The starting design was a nanobody set against methylated-DNA--protein-cysteine methyltransferase from Bacteroidota.

Target sequence: MAAPKKSSNRLQTIKPSGKSDSGFFEMVYEVARQIPKGRVTSYGAIANCLGTKLSARMVGWAMNGAHLVKPKVPAHRVVNRLGILSGKHHFTPAGEMERLLKKEGVKIKNDTVVDFKKLFWDPAVELGF

Starting binder: QVQLVESGGSLVQPGGSLRLSCAASGRTSSIAFMGWFRQAPGKEREFVAAIIWIISSINYADSAKGRFTLSRDNTKNTVYLQMNSLKPDDTAVYYCAADEDTPSEEPNEEDYYWGQGTQVTVSS

Predicted complex (target, then binder):
């Protein structure tokens, strides 16, 4: 009879190994890469997915570096809890975040995702955390 | 309020090493994120390395991994960036940055506390 192997994908239950591929930022990027085209999530939803001691602001610190990493992170699919494109200033040129979302069929009005509840992708639910 | 003062920027030869320090003063108990960004002439400022205090997470940009080491002193008022195997591409003004944790609000990088910067030049 095999001993059950406890596993968890949440940050607070995953001990940092000191290896680069297990860092908090990389975990945020891995979740963001799985957001489907035409869907959006929030900083807070990513934080909830990764652990109970994490905040939307911590996810935001990671997302500030998202444009510099490979494989590509679809940072345009991460919006705030109200569906507002609060990260748009990290995209160049002005309006690029909205342009990328519109290219995927996501409508934007007043810097806010139209039908946000319908388009919302909760990683805690969708990834089985 | 928090004030940040960088030091340690210098002219070094390729392959050399340099240690930057950033000292925080003022209301430092509110700091939850602290680290380093850099800006080369004609380029956008880019993330280098940072620590998130409450989860003890140290994170590096891909360009820094394996060559740079971020550390802090016992008081959490000073962070250091040890830079080894320096290359001409590392030439930039290095800025210390810090942020408070406001859990329900994502950050805006323009609203971080920023130091004045320290110049690192790696001669070719």
């Amino acid at each position: 009879m095999a001993a059950p192997k406890k596993s968890s994908n949440r940050l607070q239950t995953i001990k940092p190994s000191g290896k680069s591929d297990s860092g908090f930022f990389e975990m945020v990027y891995e979740v963001a890469r799985q957001i489907p085209k035409g869907r959006v999530t929030s900083y807070g939803a990513i934080a909830n997915c990764l652990g109970t001691k994490l905040s939307a602001r911590m996810v935001g610190w990671a997302m500030n570096g998202a444009h510099l990493v490979k494989p590509k992170v679809p940072a345009h699919r991460v919006v705030n809890r109200l569906g507002i494109l609060s990260g748009k200033h990290h995209f160049t040129p002005a309006g690029e975040m909205e342009r990328l979302l519109k290219k995927e069929g996501v409508k934007i009005k007043n810097d806010t995702v139209v039908d946000f509840k319908k388009l919302f992708w909760d990683p805690a639910v969708e990834l089985g955390f | 309020q928090v004030q940040l003062v960088e030091s340690g920027g210098s002219l070094v030869q390729p392959g050399g090493s340099l240690r930057l320090s950033c000292a925080a003063s003022g209301r430092t108990s509110s700091i939850a994120f602290m680290g380093w960004f850099r800006q080369a002439p004609g380029k956008e400022r880019e993330f280098v390395a940072a620590i998130i205090w409450i989860i003890s997470s140290i994170n590096y940009a891909d360009s820094a991994k394996g060559r740079f080491t971020l550390s802090r002193d016992n008081t959490k008022n000073t962070v250091y960036l040890q830079m080894n195997s320096l290359k001409p591409d590392d030439t930039a003004v290095y800025y210390c940055a810090a942020d408070e944790d406001t859990p329900s609000e994502e950050p805006n990088e323009e609203d971080y506390y920023w130091g004045q910067g320290t110049q690192v030049t790696v001669s070719s």

Numbering runs sequentially along each chain, not by an antibody scheme. The binder's CDR2 loop covered the target's hydrophobic Phe24, Phe25 and Met58, all three CDR loops met target Trp61, and CDR3 ran past target Arg57 toward Tyr43 and Asn80. All structures and outcomes here were computed, not measured.

The starting binder was the first reference for comparison. The first design changed alanine 32 to methionine, isoleucine 52 to proline and tyrosine 112 to arginine. Ala32 had grazed target Trp61, Ile52 had rested on target Phe24, Met58 and Trp61, and Tyr112 had met target Trp61 and Asn64. By the model's reckoning, this was a far weaker binder. The pose shifted: Met32 reached target Arg57 and Met58, but Pro52 held no steady contact and Arg112 lost the hydrogen bond to target Asn64. Losing isoleucine's hydrophobic packing probably contributed.

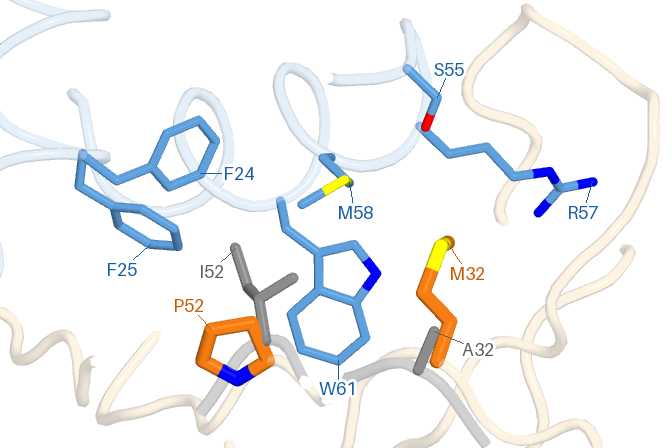
Isoleucine 52 to proline and alanine 32 to methionine, with old side chains gray, new ones orange, and target residues including Phe24, Met58 and Trp61 blue. Dashes in these pictures mark polar contacts in a single prediction; only those that persist from model to model count as bonds in the text.

The next mutation was glutamate 100 to leucine, at a residue whose backbone hydrogen-bonded to target Arg57. When it was introduced, predicted binding improved, and this design became the reference. The backbone bond persisted, while binder Ser104 replaced Glu105 in another backbone bond to that arginine. Leucine added no contact itself, so it may have helped by adjusting the loop.

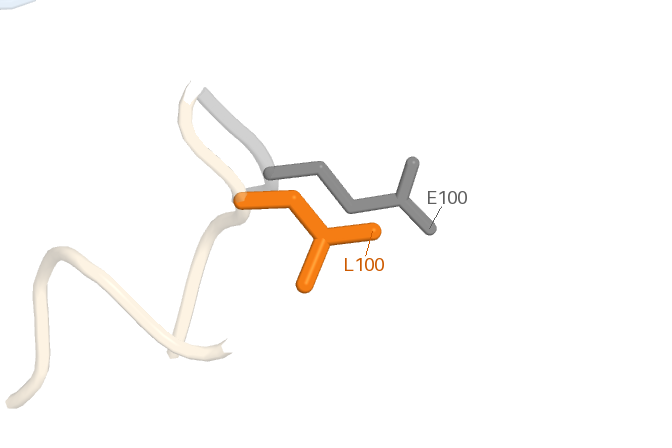
Glutamate 100 to leucine, with no target residue near enough to draw.

Phenylalanine 33 to serine, asparagine 59 to aspartate and aspartate 101 to asparagine came next. On the target, Phe33 had touched Trp61, Asn59 had hydrogen-bonded to the backbone of Phe24 and Phe25, and Asp101 to Ser55. Compared with the reference, this design showed a large loss of predicted affinity. It could not be placed reliably, leaving no contacts to explain the loss.

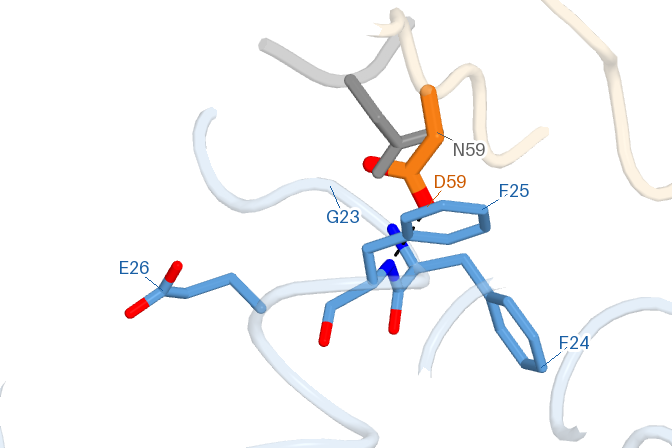
Asparagine 59 to aspartate, beside target Phe24 and Phe25.

Another design combined phenylalanine 33 to lysine, aspartate 99 to lysine and glutamate 105 to tryptophan. Phe33 and Asp99 had lain against target Trp61, and Asp99 and Glu105 had formed salt bridges with target Arg57 and Arg81, respectively. In the model, this form performed far worse than the reference. No dependable pose emerged, but replacing acids that faced arginines plausibly spoiled the charge match.

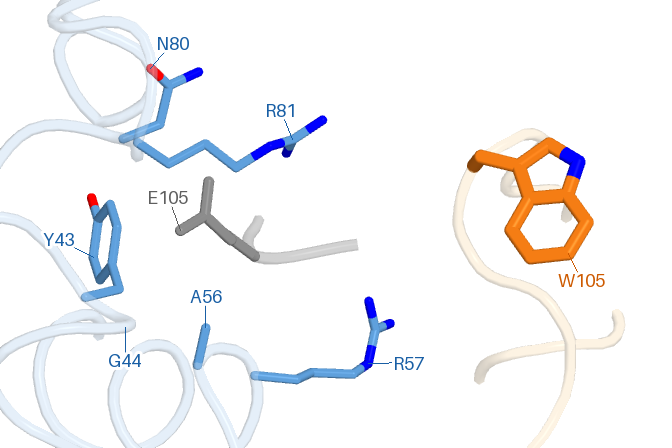
Glutamate 105 to tryptophan, overlaid on the earlier pose near target Tyr43, Asn80 and Arg81.

Phenylalanine 33 to tyrosine was then joined by proline 103 to aspartate and serine 104 to aspartate. Phe33 had touched target Trp61, Pro103 had no steady partner, and Ser104's backbone had bonded to target Arg57. So edited, the binder was expected to bind more strongly, and it became the reference. Tyr33 added contact with target Phe25, Asp103 grazed target Arg81, and Asp104 kept the backbone bond. Extra packing or negative charge near the arginines could have helped, though neither was isolated.

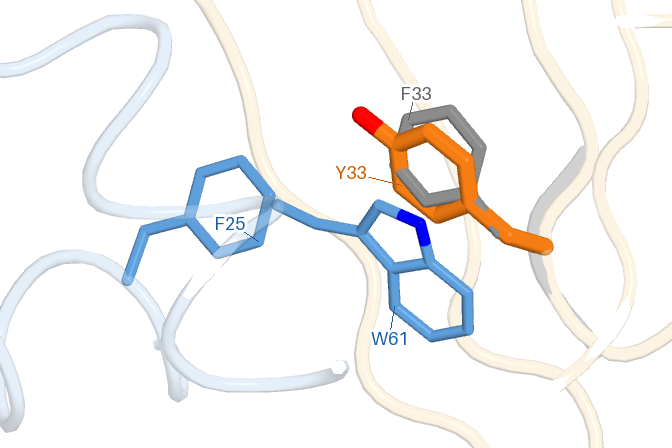
Phenylalanine 33 to tyrosine, beside target Phe25 and Trp61.

The following design changed isoleucine 31 to leucine, isoleucine 54 to serine and serine 56 to aspartate. Only Ile54 had reached the target, brushing Met58. Predicted binding strength held about level, and the reference stayed. Ser54 still brushed that methionine, while binder Ser57 and Asn59 lost hydrogen bonds to target Phe24's backbone, which suggested those bonds were dispensable.

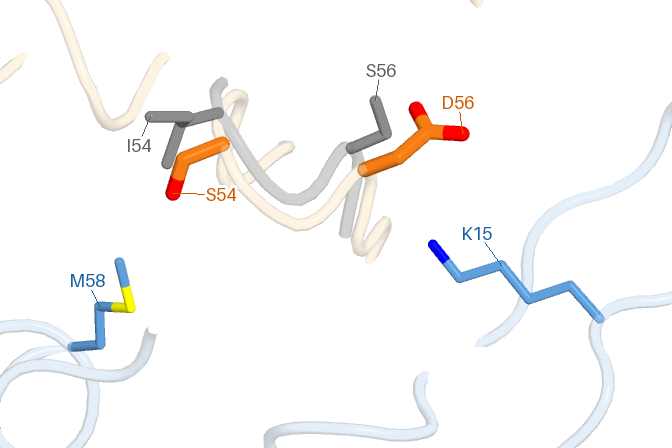
Isoleucine 54 to serine and serine 56 to aspartate, with target Lys15 and Met58.

Next came tryptophan 53 to leucine, isoleucine 58 to phenylalanine and asparagine 108 to aspartate. Trp53 had no lasting contact, while Ile58 and Asn108 had skimmed target Gly23 and Arg57, respectively. The model judged this about as good a binder as the reference, which was retained. The contacts were unchanged, as seemed reasonable for peripheral positions.

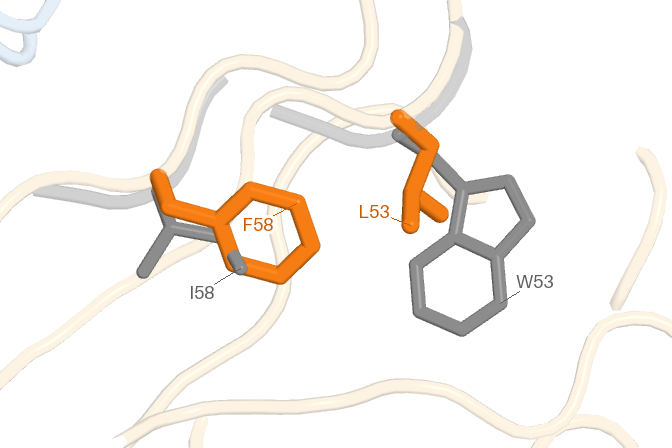
Isoleucine 58 to phenylalanine and tryptophan 53 to leucine, with no target residue close enough to show.

Isoleucine 31 to leucine, tryptophan 53 to leucine and isoleucine 54 to serine were then combined. The old residues' only contact had been Ile54's light touch on target Met58. With these mutations introduced, modelled binding improved, making this the reference. The new side chains added no contacts, but target Phe25 now lay against binder Ile52 and Ser57 instead of Tyr33 and Phe47. CDR2 may have resettled, although the contacts did not clearly explain why mutations from two neutral designs helped together.

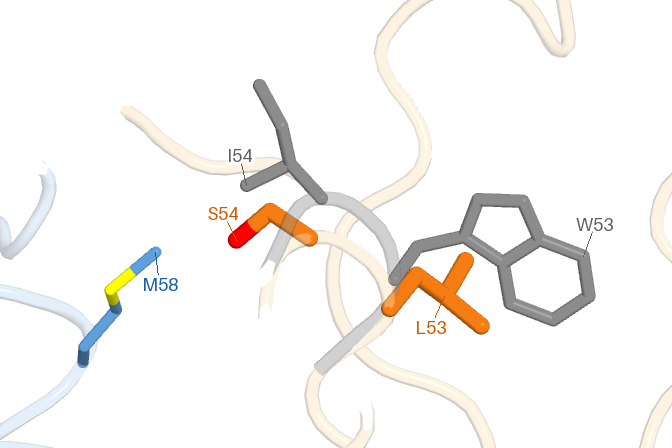
Isoleucine 54 to serine and tryptophan 53 to leucine, with target Met58.

A further design carried tyrosine 33 to lysine, proline 107 to arginine and glutamate 109 to phenylalanine. On the target, Tyr33 had touched Trp61, Pro107 had nestled against Arg57, Gly60 and Trp61, and Glu109 had grazed Asn64. Relative to the reference, computed affinity fell steeply. The model found no trustworthy placement. Long, positive side chains probably fitted poorly at this snug site beside an arginine.

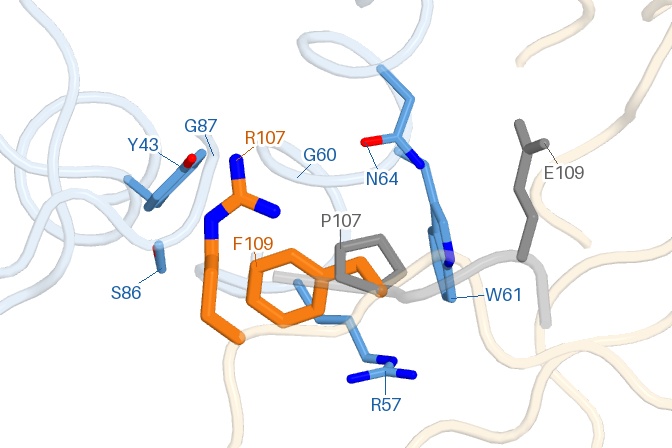
Proline 107 to arginine and glutamate 109 to phenylalanine, overlaid on the earlier pose near target Arg57, Trp61 and Asn64.

Serine 56 to glycine, glutamate 105 to aspartate and asparagine 108 to glycine followed. Ser56 had no steady partner, Glu105 had contacted target Tyr43, Ala56, Asn80 and Arg81, and Asn108 had skimmed target Arg57. This form was predicted to perform far worse than the reference. Asp105 kept only target Arg81, salt bridge included. Charge alone may have been insufficient without glutamate's reach, and the glycines may also have loosened the loops.

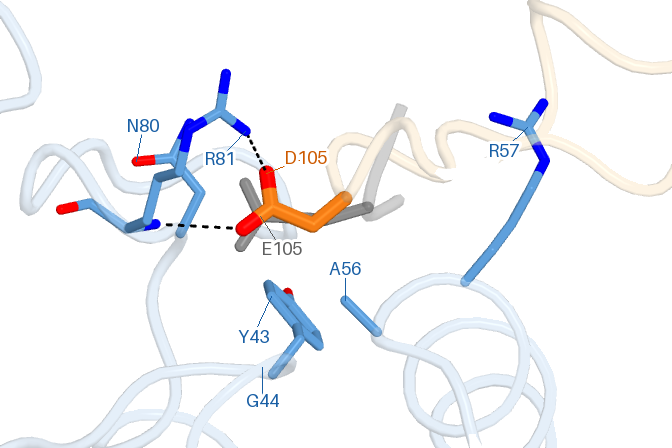
Glutamate 105 to aspartate, among target Tyr43, Ala56, Asn80 and Arg81.

Serine 54 to arginine was tried alone, where serine had brushed target Met58. With this mutation, the binder was expected to bind about as strongly, and the reference stood. Arg54 hydrogen-bonded to the backbone of target Lys53. A bond at the rim may only repay the cost of ordering a flexible side chain.

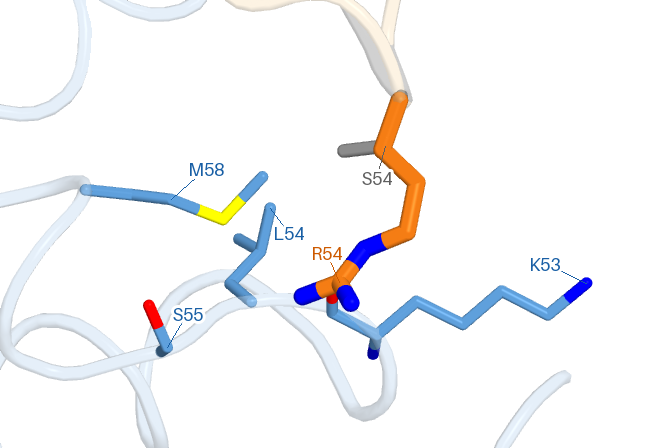
Serine 54 to arginine, near target Lys53 and Met58.

The next design changed isoleucine 58 to aspartate, asparagine 59 to isoleucine and tyrosine 112 to methionine. On the target, Ile58 had skimmed Asp21, Ser22 and Phe25, Asn59 had leaned on Phe25, and Tyr112 had grazed Trp61 and Asn64. Predicted binding strength shrank sharply. Ile59 added contact with target Tyr29, Met112 lost touch, and Asp58 remained near target Asp21. Repulsion between those acids, or the missing aromatic ring, may have contributed.

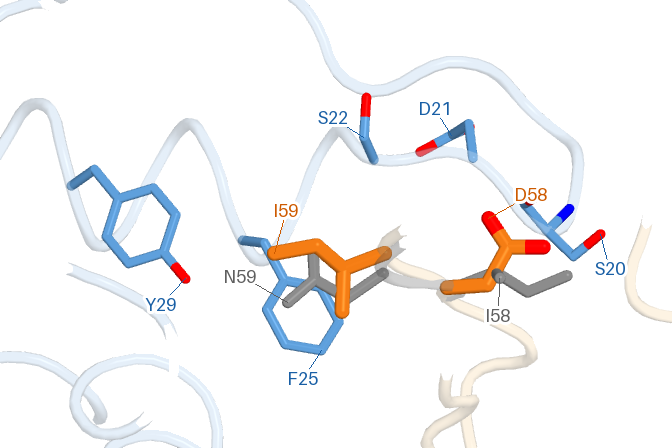
Asparagine 59 to isoleucine and isoleucine 58 to aspartate, near target Asp21, Phe25 and Tyr29.

Tyrosine 33 to phenylalanine came with serine 56 to aspartate and glutamate 106 to valine. Tyr33 had touched target Trp61, Ser56 nothing steadily, and Glu106 target Tyr43, Ser86, Gly87 and His90. By the model's estimate, this binder about equalled the reference, which was kept. Phe33 still met the tryptophan, and Val106 retained target Tyr43 and Ser86 without the hydrogen bond to His90. Neither the tyrosine hydroxyl nor the charge at 106 appeared essential.

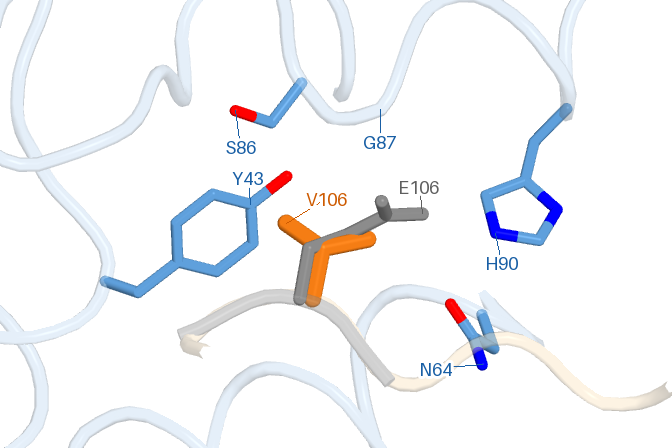
Glutamate 106 to valine, beside target Tyr43, Ser86 and His90.

Another design changed isoleucine 52 to methionine, serine 57 to aspartate and aspartate 101 to phenylalanine. On the target, Ile52 had sat among Phe24, Phe25, Met58 and Trp61, Ser57 had touched Phe25, and Asp101 had hydrogen-bonded to Ser55. When these mutations entered the reference, predicted binding weakened greatly. The pose moved, Met52 kept only target Met58, and Asp57 and Phe101 made no steady contact. Isoleucine's branched shape probably suited the hydrophobic cluster better, though any of the three could have mattered.

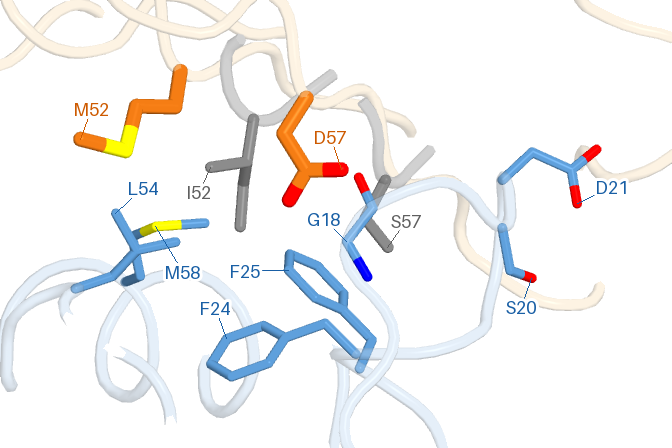
Isoleucine 52 to methionine and serine 57 to aspartate, near target Phe24, Phe25 and Met58.

Isoleucine 51 to valine, serine 57 to threonine and glutamate 109 to aspartate were also tried together. Ile51 had no lasting target contact, Ser57 had touched target Phe25, and Glu109 had grazed target Asn64. Against the reference, this design showed a large drop in computed affinity. Thr57 met target Ser22 and Phe25, and Asp109 brushed target His90. These small changes did not explain the loss.

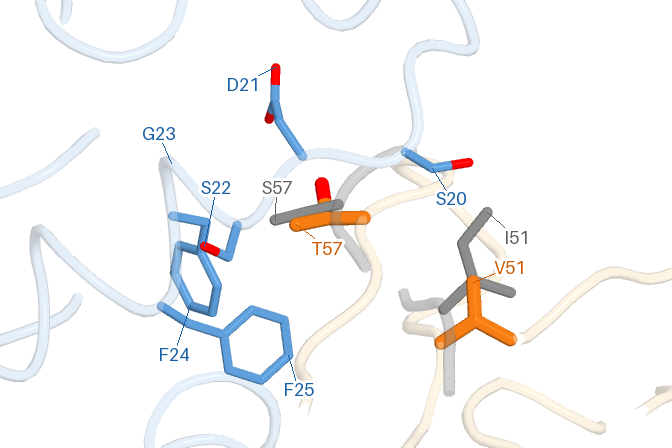
Serine 57 to threonine and isoleucine 51 to valine, near target Ser22 and Phe25.

The best design overall was the eighth, carrying Leu31, Tyr33, Leu53, Ser54, Leu100, Asp103 and Asp104. It was predicted to bind far better than the start, with a confidently modelled interface.

Final binder: QVQLVESGGSLVQPGGSLRLSCAASGRTSSLAYMGWFRQAPGKEREFVAAIILSISSINYADSAKGRFTLSRDNTKNTVYLQMNSLKPDDTAVYYCAADLDTDDEEPNEEDYYWGQGTQVTVSS

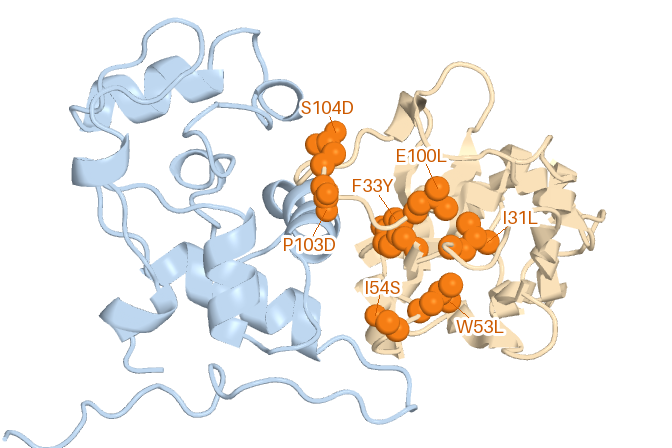
The final complex, with the target pale blue, the binder pale orange and side chains that differ from the start as orange spheres.

The predictions favored a binder that served two surfaces. Against the target's hydrophobic Phe24, Phe25, Met58 and Trp61, they favored a branched isoleucine at binder position 52 and an aromatic ring at 33, supported by Ile55 and the small, neutral Ser57 and Asn59. Around target Ser55, Arg57 and Arg81, they favored an acidic CDR3, with Asp99 and the longer Glu105 forming salt bridges, Asp101 a hydrogen bond, and compact Pro107 fitting beside target Trp61. Binder positions 100 and 104 held target Arg57 through their backbones, with leucine preferred to glutamate at 100, while 54 and 106 tolerated variety.

The predictions argued against positive charge at binder positions 33, 99 and 107, reshaping 52, shortening 105, and assuming that conservative mutations are harmless. Each of those warnings came from combined mutations, so none was established for one position alone.